Fitting a nanobody to an archaeal PadR domain

The starting design is a nanobody that sits against a mostly helical patch on the N-terminal domain of an archaeal PadR transcription regulator. Structures and binding effects alike are computed rather than measured, and may be mistaken.

Target: MKRGRPVSSQIRQNIIEILYFLGKSYGYDIYKVYMAVFPKITMRSVYYQLRKGVELEELKVERVIKEKGNYSWGSEAEKIYYKLGANAKPSGDKRIREYLEKIGKHGKD

Starting nanobody: EVQLVESGGGLVQTGDSLRLSCAASGSDSEIISSAWFRQAPGKQRELVARVFISGEKNYADFAKVRFTISRDTAKQTVYLQMSSLRPEDTAVYYCAVLIQLEVYWGQGTQVTVSS

Co-folded model of the target and the binder:
Amino acid sequence: MKRGRPVSSQIRQNIIEILYFLGKSYGYDIYKVYMAVFPKITMRSVYYQLRKGVELEELKVERVIKEKGNYSWGSEAEKIYYKLGANAKPSGDKRIREYLEKIGKHGKD
Amino acid sequence: EVQLVESGGGLVQTGDSLRLSCAASGSDSEIISSAWFRQAPGKQRELVARVFISGEKNYADFAKVRFTISRDTAKQTVYLQMSSLRPEDTAVYYCAVLIQLEVYWGQGTQVTVSS
Repeated sequence: MKRGRPVSSQIRQNIIEILYFLGKSYGYDIYKVYMAVFPKITMRSVYYQLRKGVELEELKVERVIKEKGNYSWGSEAEKIYYKLGANAKPSGDKRIREYLEKIGKHGKD
Repeated sequence: EVQLVESGGGLVQTGDSLRLSCAASGSDSEIISSAWFRQAPGKQRELVARVFISGEKNYADFAKVRFTISRDTAKQTVYLQMSSLRPEDTAVYYCAVLIQLEVYWGQGTQVTVSS
């Protein structure tokens, strides 16, 4: 755990907590959960912290998947799926659990 | 397409046990959580139990002692073990899974507990 005032360290810890509950996920899904639960950040910040987390072995790339769709670069785009790495220290942040429970209650048939 | 197949419901007597099963298929993405809900006639659907991919479990108060949720990740199956069943447990029981922030529901299985 870092001491002092590193905002980027807290953003990465929040992403670690998100992945603890999601298992594995890609940047946009992580961003959507982040924006629903924590103070606003940019998508750029999410991608920066994902790369930093892989560098620090707090995260690891699970797989890269090409998906079809209407993207500006053609009919395919890459999704990079991340999961927790060996150095992650999730605490089980209940704000995320509560958000996911809320989502899970509202669908029917 | 995600498909959920529920089984294990039926007619039983007060005090009996039942195990409900819900097998999920048709998705390449992780199941973030699996849950059992129930709905009795004229009542709102209510959570019975949920298990997250992390292993954390959450039970409704009425279920904490008598019901156990578990999963078999190799089979992508979630179970609800119900013990000491009472007539008030009579309901349609629904399996629900959360995948990529979307909820998928089974069609439900009837559990009827006679006195």

Numbering runs sequentially along each chain. The nanobody's CDR1 loop meets target Leu22 and Lys24, CDR2 spans target Tyr20 to Gly23 and the helix bearing Arg97 and Glu101, and CDR3 reaches target Val33 and Ile103. Framework Phe37 rests on target Lys105.

Every edit is to the nanobody, and residues are the nanobody's unless marked as the target's. Each variant is compared with the baseline, the best design so far.

Q: What do Ile32Trp, Phe52Trp and Val103Ile do? Ile32 touches target Leu22, Phe52 sits among target Phe21, Arg97, Leu100 and Glu101, and Val103 meets target Gly104.

A: Predicted affinity falls sharply, and no reliable pose emerges. Every edit adds bulk, so crowding is plausible.

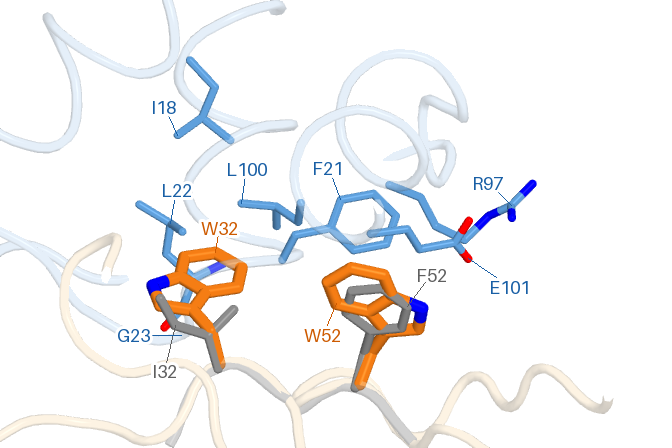
Phe52Trp and Ile32Trp overlaid near target Phe21, Leu22 and Leu100, with old side chains gray, new ones orange and target residues blue. Here and below, any dashes link polar atoms that lie close in one sampled model; the text goes by what most predictions agree on, which may be fewer bonds.

Q: How about Ser54Met alone, where serine lies against target Tyr20?

A: Predicted affinity rises, making this the baseline. Methionine reaches both target Tyr20 and Phe21, probably covering more aromatic surface. Glu56 also gains a salt bridge to target Arg97.

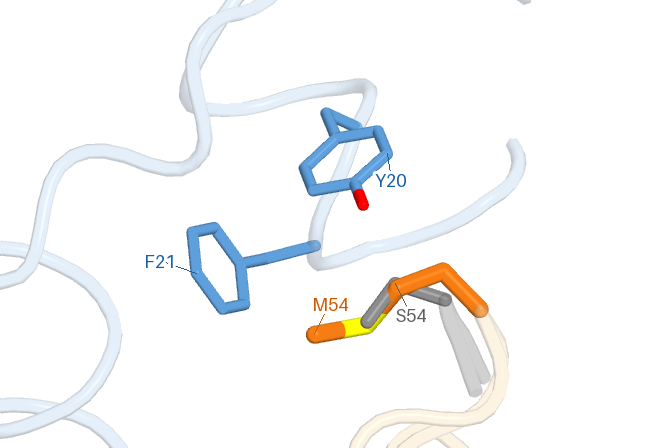
Ser54Met beside target Tyr20 and Phe21.

Q: What follows from Ile53Val and Leu101Pro? Ile53 touches target Gly23, and Leu101 lies against target Val33 and Ile103.

A: The variant comes out far behind in the prediction, without a dependable pose. Proline restricts the backbone and may distort CDR3, though the valine could also contribute.

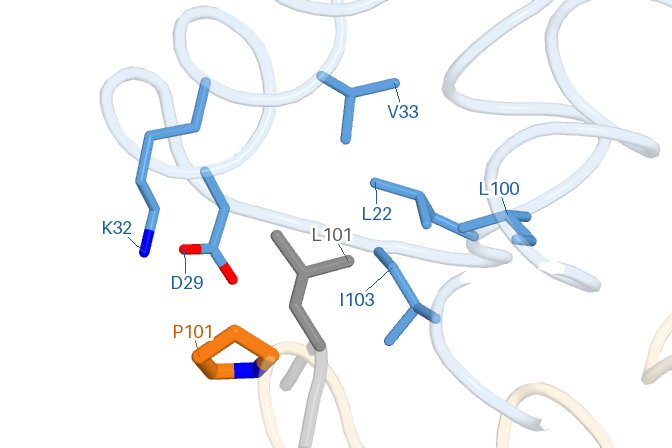
Leu101Pro overlaid near target Val33 and Ile103.

Q: And Leu98Asn with Leu101Tyr? Leu98 rests on target Leu100 and Ile103, beside Leu101 on target Val33 and Ile103.

A: Predicted affinity is much lower, and the placement is uncertain. A polar amide and a large phenol may suit this greasy patch less well than leucines do.

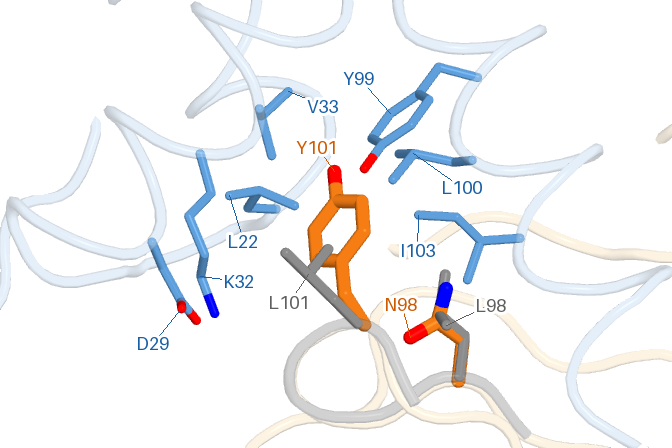
Leu101Tyr and Leu98Asn overlaid near target Val33, Leu100 and Ile103.

Q: Where do Glu30Asp, Gln100Arg and Leu101Ile lead? Glu30 forms a salt bridge with target Lys24, Gln100 grazes target Asp29 and Tyr81, and Leu101 meets target Val33 and Ile103.

A: This variant is far inferior by the score and has no convincing pose. A shorter acid, an added charge or a shifted branch point could each be responsible.

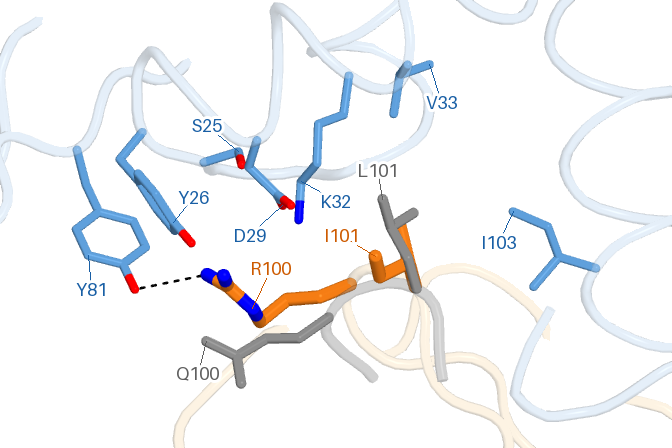
Leu101Ile and Gln100Arg near target Asp29, Val33 and Tyr81.

Q: What about Phe52Leu, Asn58Asp and Leu101Phe? Phe52 touches target Arg97, Leu100 and Glu101, Asn58 hydrogen-bonds to that glutamate, and Leu101 contacts target Val33 and Ile103.

A: Predicted affinity drops steeply, leaving the pose unresolved. Aspartate could repel target Glu101, while the other edits reshape hydrophobic contacts.

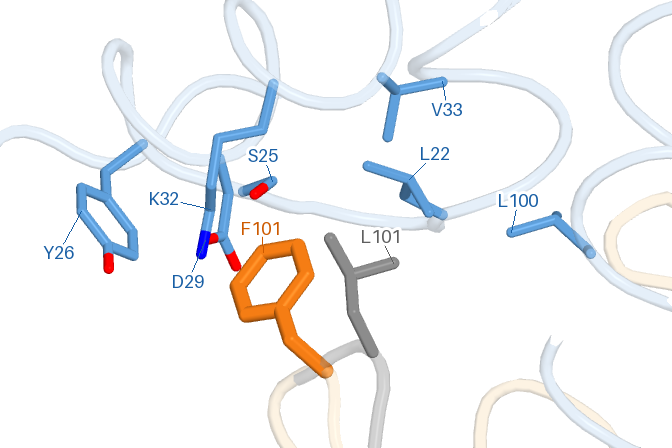
Leu101Phe overlaid near target Leu22, Lys32 and Val33.

Q: How do Glu30Ile and Leu98Phe fare? Glu30 pairs with target Lys24, and Leu98 sits on target Leu100 and Ile103.

A: They finish well behind in the prediction, with no trustworthy pose. Isoleucine cannot form the salt bridge, and the phenyl ring may fit poorly against the helix.

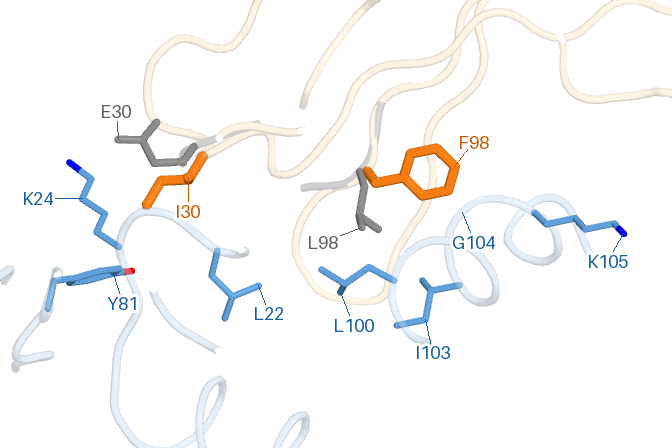
Glu30Ile and Leu98Phe overlaid near target Lys24, Leu100 and Ile103.

Q: What happens with Glu30Thr, Met54Asn and Glu56Val? The glutamates form salt bridges with target Lys24 and Arg97 respectively, and Met54 covers target Tyr20 and Phe21.

A: Predicted affinity is higher, and all three edits enter the baseline. Thr30 still touches target Lys24, and Val56 rests on target Phe21. Asn54 keeps the aromatic contacts and adds a hydrogen bond to the backbone of target Tyr20. The gain cannot be assigned to one edit, but both salt bridges appear dispensable here.

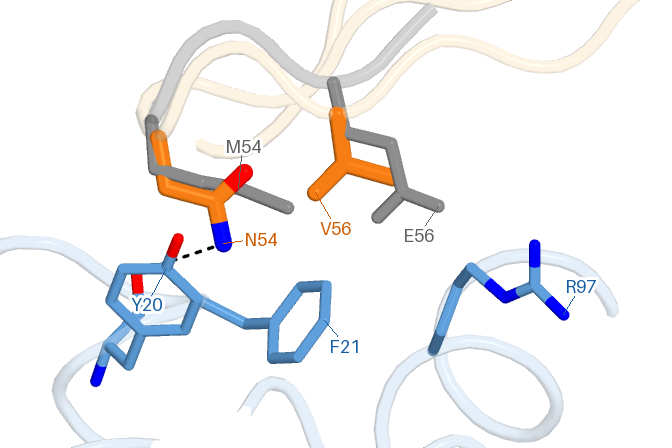
Met54Asn and Glu56Val near target Tyr20, Phe21 and Arg97.

Q: What comes of Ile32Ala, Phe52Asp and Glu102Arg? Ile32 meets target Leu22, Phe52 contacts target Phe21, Arg97, Leu100 and Glu101, and Glu102 brushes target Lys108.

A: Predicted affinity falls a long way, and no settled pose appears. Losing hydrophobic bulk and placing an acid near target Glu101 are both likely costs.

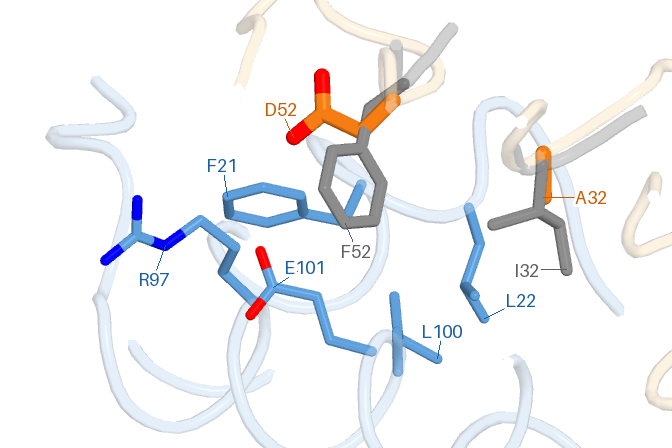
Phe52Asp and Ile32Ala overlaid near target Phe21, Leu22 and Glu101.

Q: How does Leu98Arg do with Val103Asp? Leu98 touches target Leu100 and Ile103, and Val103 lies along target Gly104 and Gly107.

A: The pair is greatly inferior by the score, with an uncertain pose. Charged groups are costly to bury, which may matter on this uncharged surface.

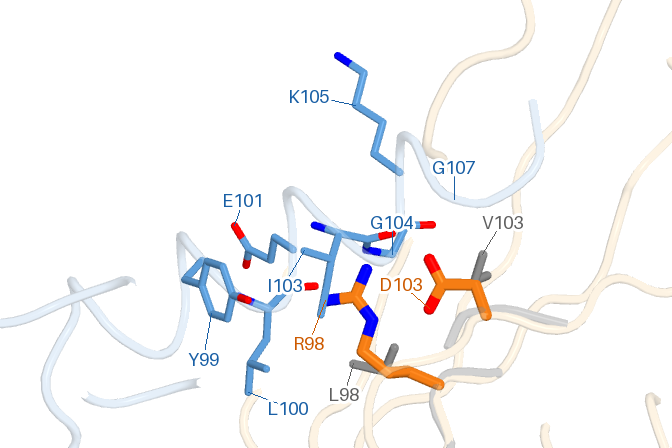
Leu98Arg and Val103Asp overlaid near target Leu100, Ile103 and Gly104.

Q: And Ile53Leu with Leu101Arg? Ile53 only skims target Tyr20 through Gly23, while Leu101 rests on target Val33.

A: Predicted affinity is far lower, and the nanobody finds no clear position. Arginine against a valine seems the likelier problem, though it is not tested alone.

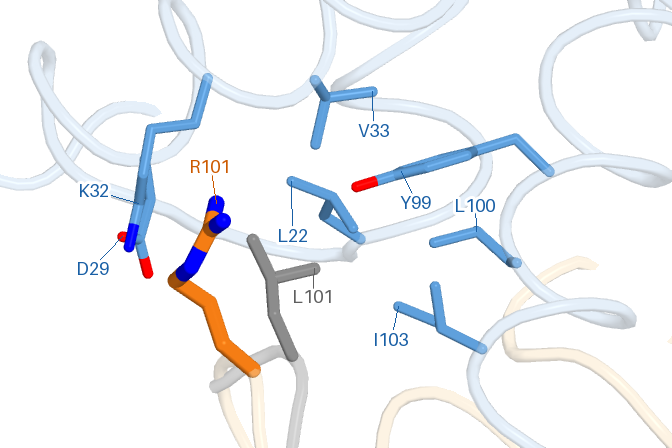
Leu101Arg overlaid near target Asp29, Lys32 and Val33.

Q: What do Asn58Leu, Leu98Ile and Leu101Val bring? Asn58 hydrogen-bonds to target Glu101, Leu98 touches target Leu100 and Ile103, and Leu101 meets target Val33.

A: The variant comes out behind in the prediction. Leu58 touches target Arg97 and Glu101 without the hydrogen bond, Ile98 adds target Gly104, and Val101 trades target Val33 for Ile103. Ile32 gains target Leu100, but Phe52 loses target Glu101 and Val103 loses target Gly107. The weaker hold on that glutamate may outweigh the new packing.

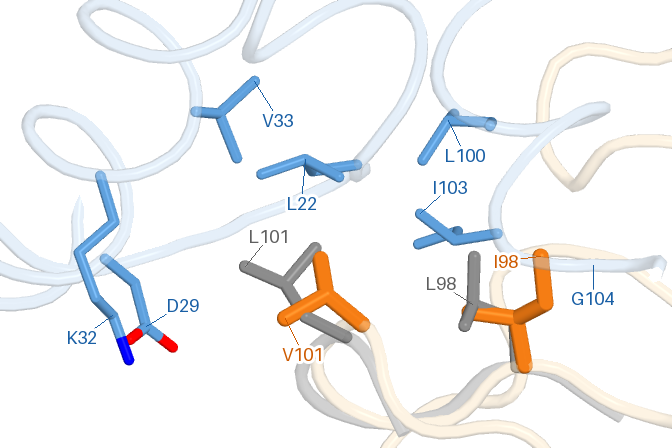
Leu101Val and Leu98Ile near target Val33, Leu100 and Ile103.

Q: What about Asn54Ile, Leu98Ile and Val103Ser? Asn54 hydrogen-bonds to target Tyr20's backbone, Leu98 lies on target Leu100 and Ile103, and Val103 meets target Gly104 and Gly107.

A: Predicted affinity falls heavily. Ile54 keeps the aromatic contacts but lacks the hydrogen bond, Ile98 trades target Leu100 for Gly104, and Ser103 hardly reaches the target. Leu101 gains target Asp29, while Phe52 again loses target Glu101. Several small losses probably add up.

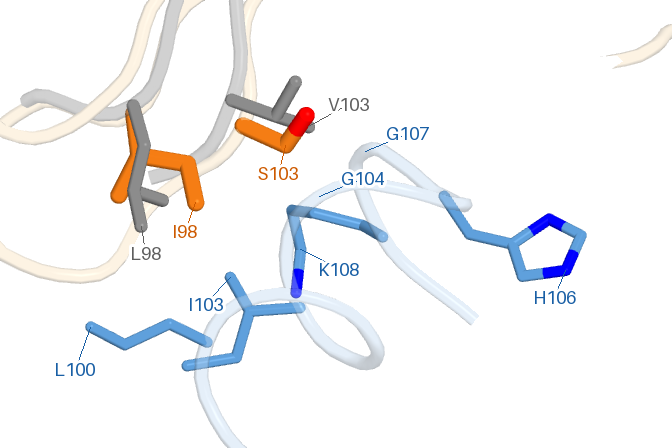
Val103Ser and Leu98Ile near target Leu100, Ile103 and Gly104.

Q: How do Ile32Trp and Asn54Phe fare? Ile32 touches target Leu22, and Asn54 sits on target Tyr20 and Phe21, hydrogen-bonding to the former's backbone.

A: They land far behind in the prediction, with no reliable pose. Phenylalanine cannot make that hydrogen bond, and either ring could crowd the interface.

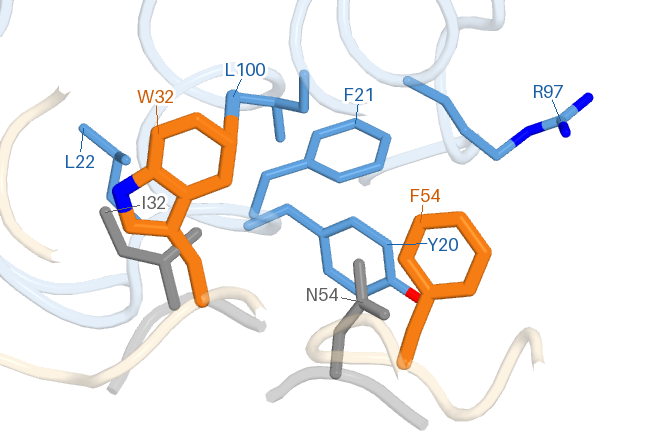
Asn54Phe and Ile32Trp near target Tyr20, Phe21 and Leu22.

Q: What does Ile32Phe do alone, replacing the side chain on target Leu22?

A: Predicted affinity is much lower, and the pose becomes uncertain. This edit is enough by itself, suggesting little room for a ring here. That would also fit both Ile32Trp variants.

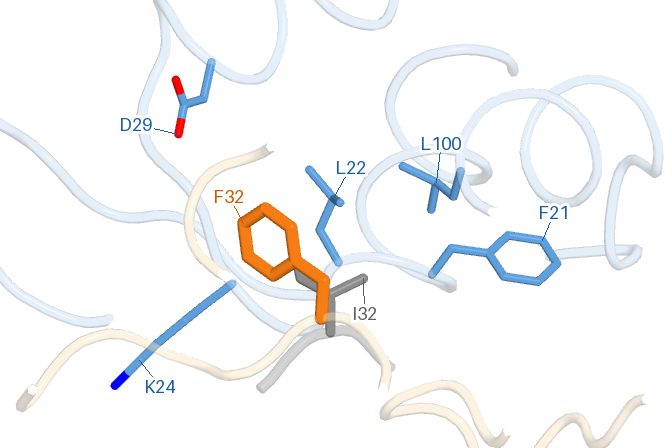
Ile32Phe near target Phe21, Leu22 and Leu100.

Q: Where do Asn58Arg and Glu102Asn lead? Asn58 hydrogen-bonds to target Glu101, and Glu102 lightly touches target Lys108.

A: The variant is superior by the score and becomes the baseline. Arg58 forms a salt bridge with target Glu101 and lies against target Arg97 despite their like charges. Asn102 makes no lasting contact, and Val103 loses target Gly107. The salt bridge is the likeliest explanation, although the edits are not separated.

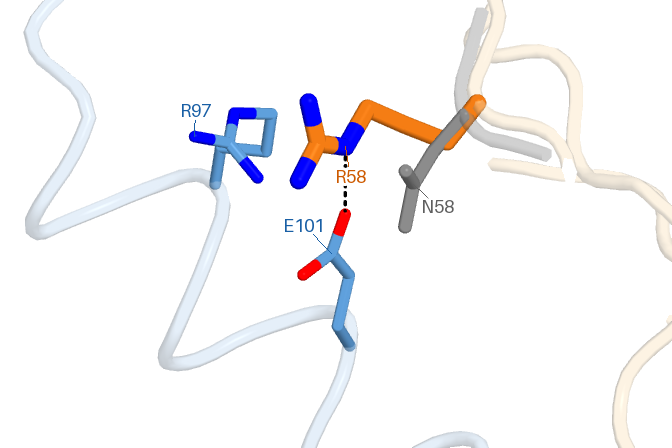
Asn58Arg beside target Arg97 and Glu101.

Q: What follows from Ile53Asn, Lys57Thr and Val103Thr? Ile53 skims target Phe21 through Gly23, Lys57 has no consistent partner, and Val103 touches target Gly104.

A: Predicted affinity is about level, so the baseline stays. Positions 53 and 57 remain peripheral. Thr103 hydrogen-bonds to the backbone of target Ile103 and His106, and its own backbone bonds to target Lys108. Gln100 gains a hydrogen bond to target Tyr81, and Leu101 reaches target Asp29. These added contacts do not explain the flat result.

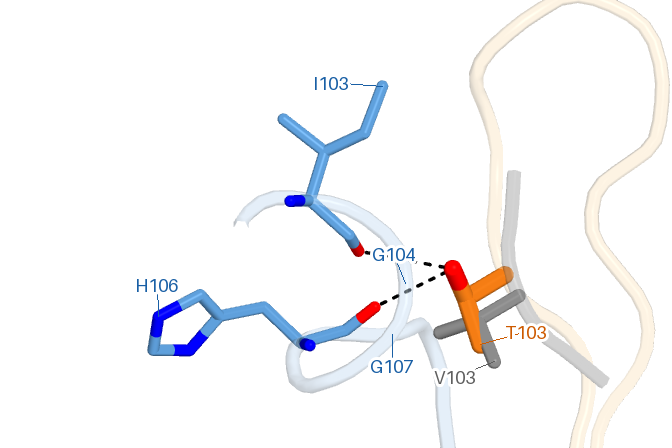
Val103Thr near target Ile103, Gly104 and His106.

The best design carries Glu30Thr, Ser54Asn, Glu56Val, Asn58Arg and Glu102Asn. Its predicted affinity is far higher than the start's, and its interface is modelled with confidence.

Final nanobody: EVQLVESGGGLVQTGDSLRLSCAASGSDSTIISSAWFRQAPGKQRELVARVFINGVKRYADFAKVRFTISRDTAKQTVYLQMSSLRPEDTAVYYCAVLIQLNVYWGQGTQVTVSS

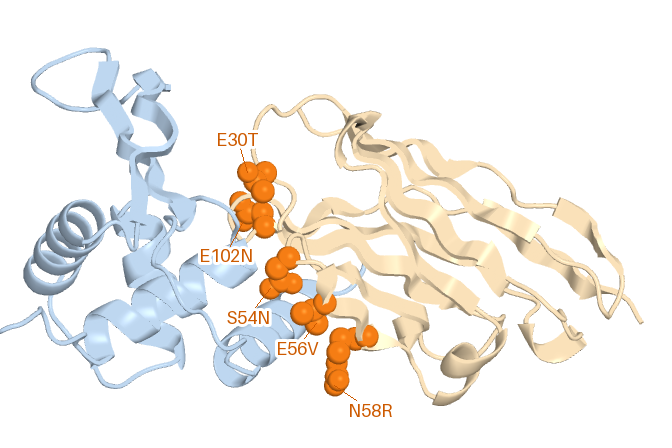
The final complex, with the target pale blue, the nanobody pale orange and side chains differing from the start as orange spheres.

The predictions favor keeping a hydrophobic core: Ile32 on target Leu22, Phe52 between target Phe21 and Leu100, Leu98 on target Leu100 and Ile103, and Leu101 on target Val33 and Ile103. Only position 32 is tested alone, so the case for the others rests on combined edits. Position 103 seems to suit valine or threonine against target Gly104.

Around that core, the predictions favor a side chain at 54 that covers target Tyr20 and Phe21, ideally with a hydrogen bond to the backbone, and a positive charge at 58 facing target Glu101. They argue against rings at 32, charges in the hydrophobic core and an acid beside target Glu101.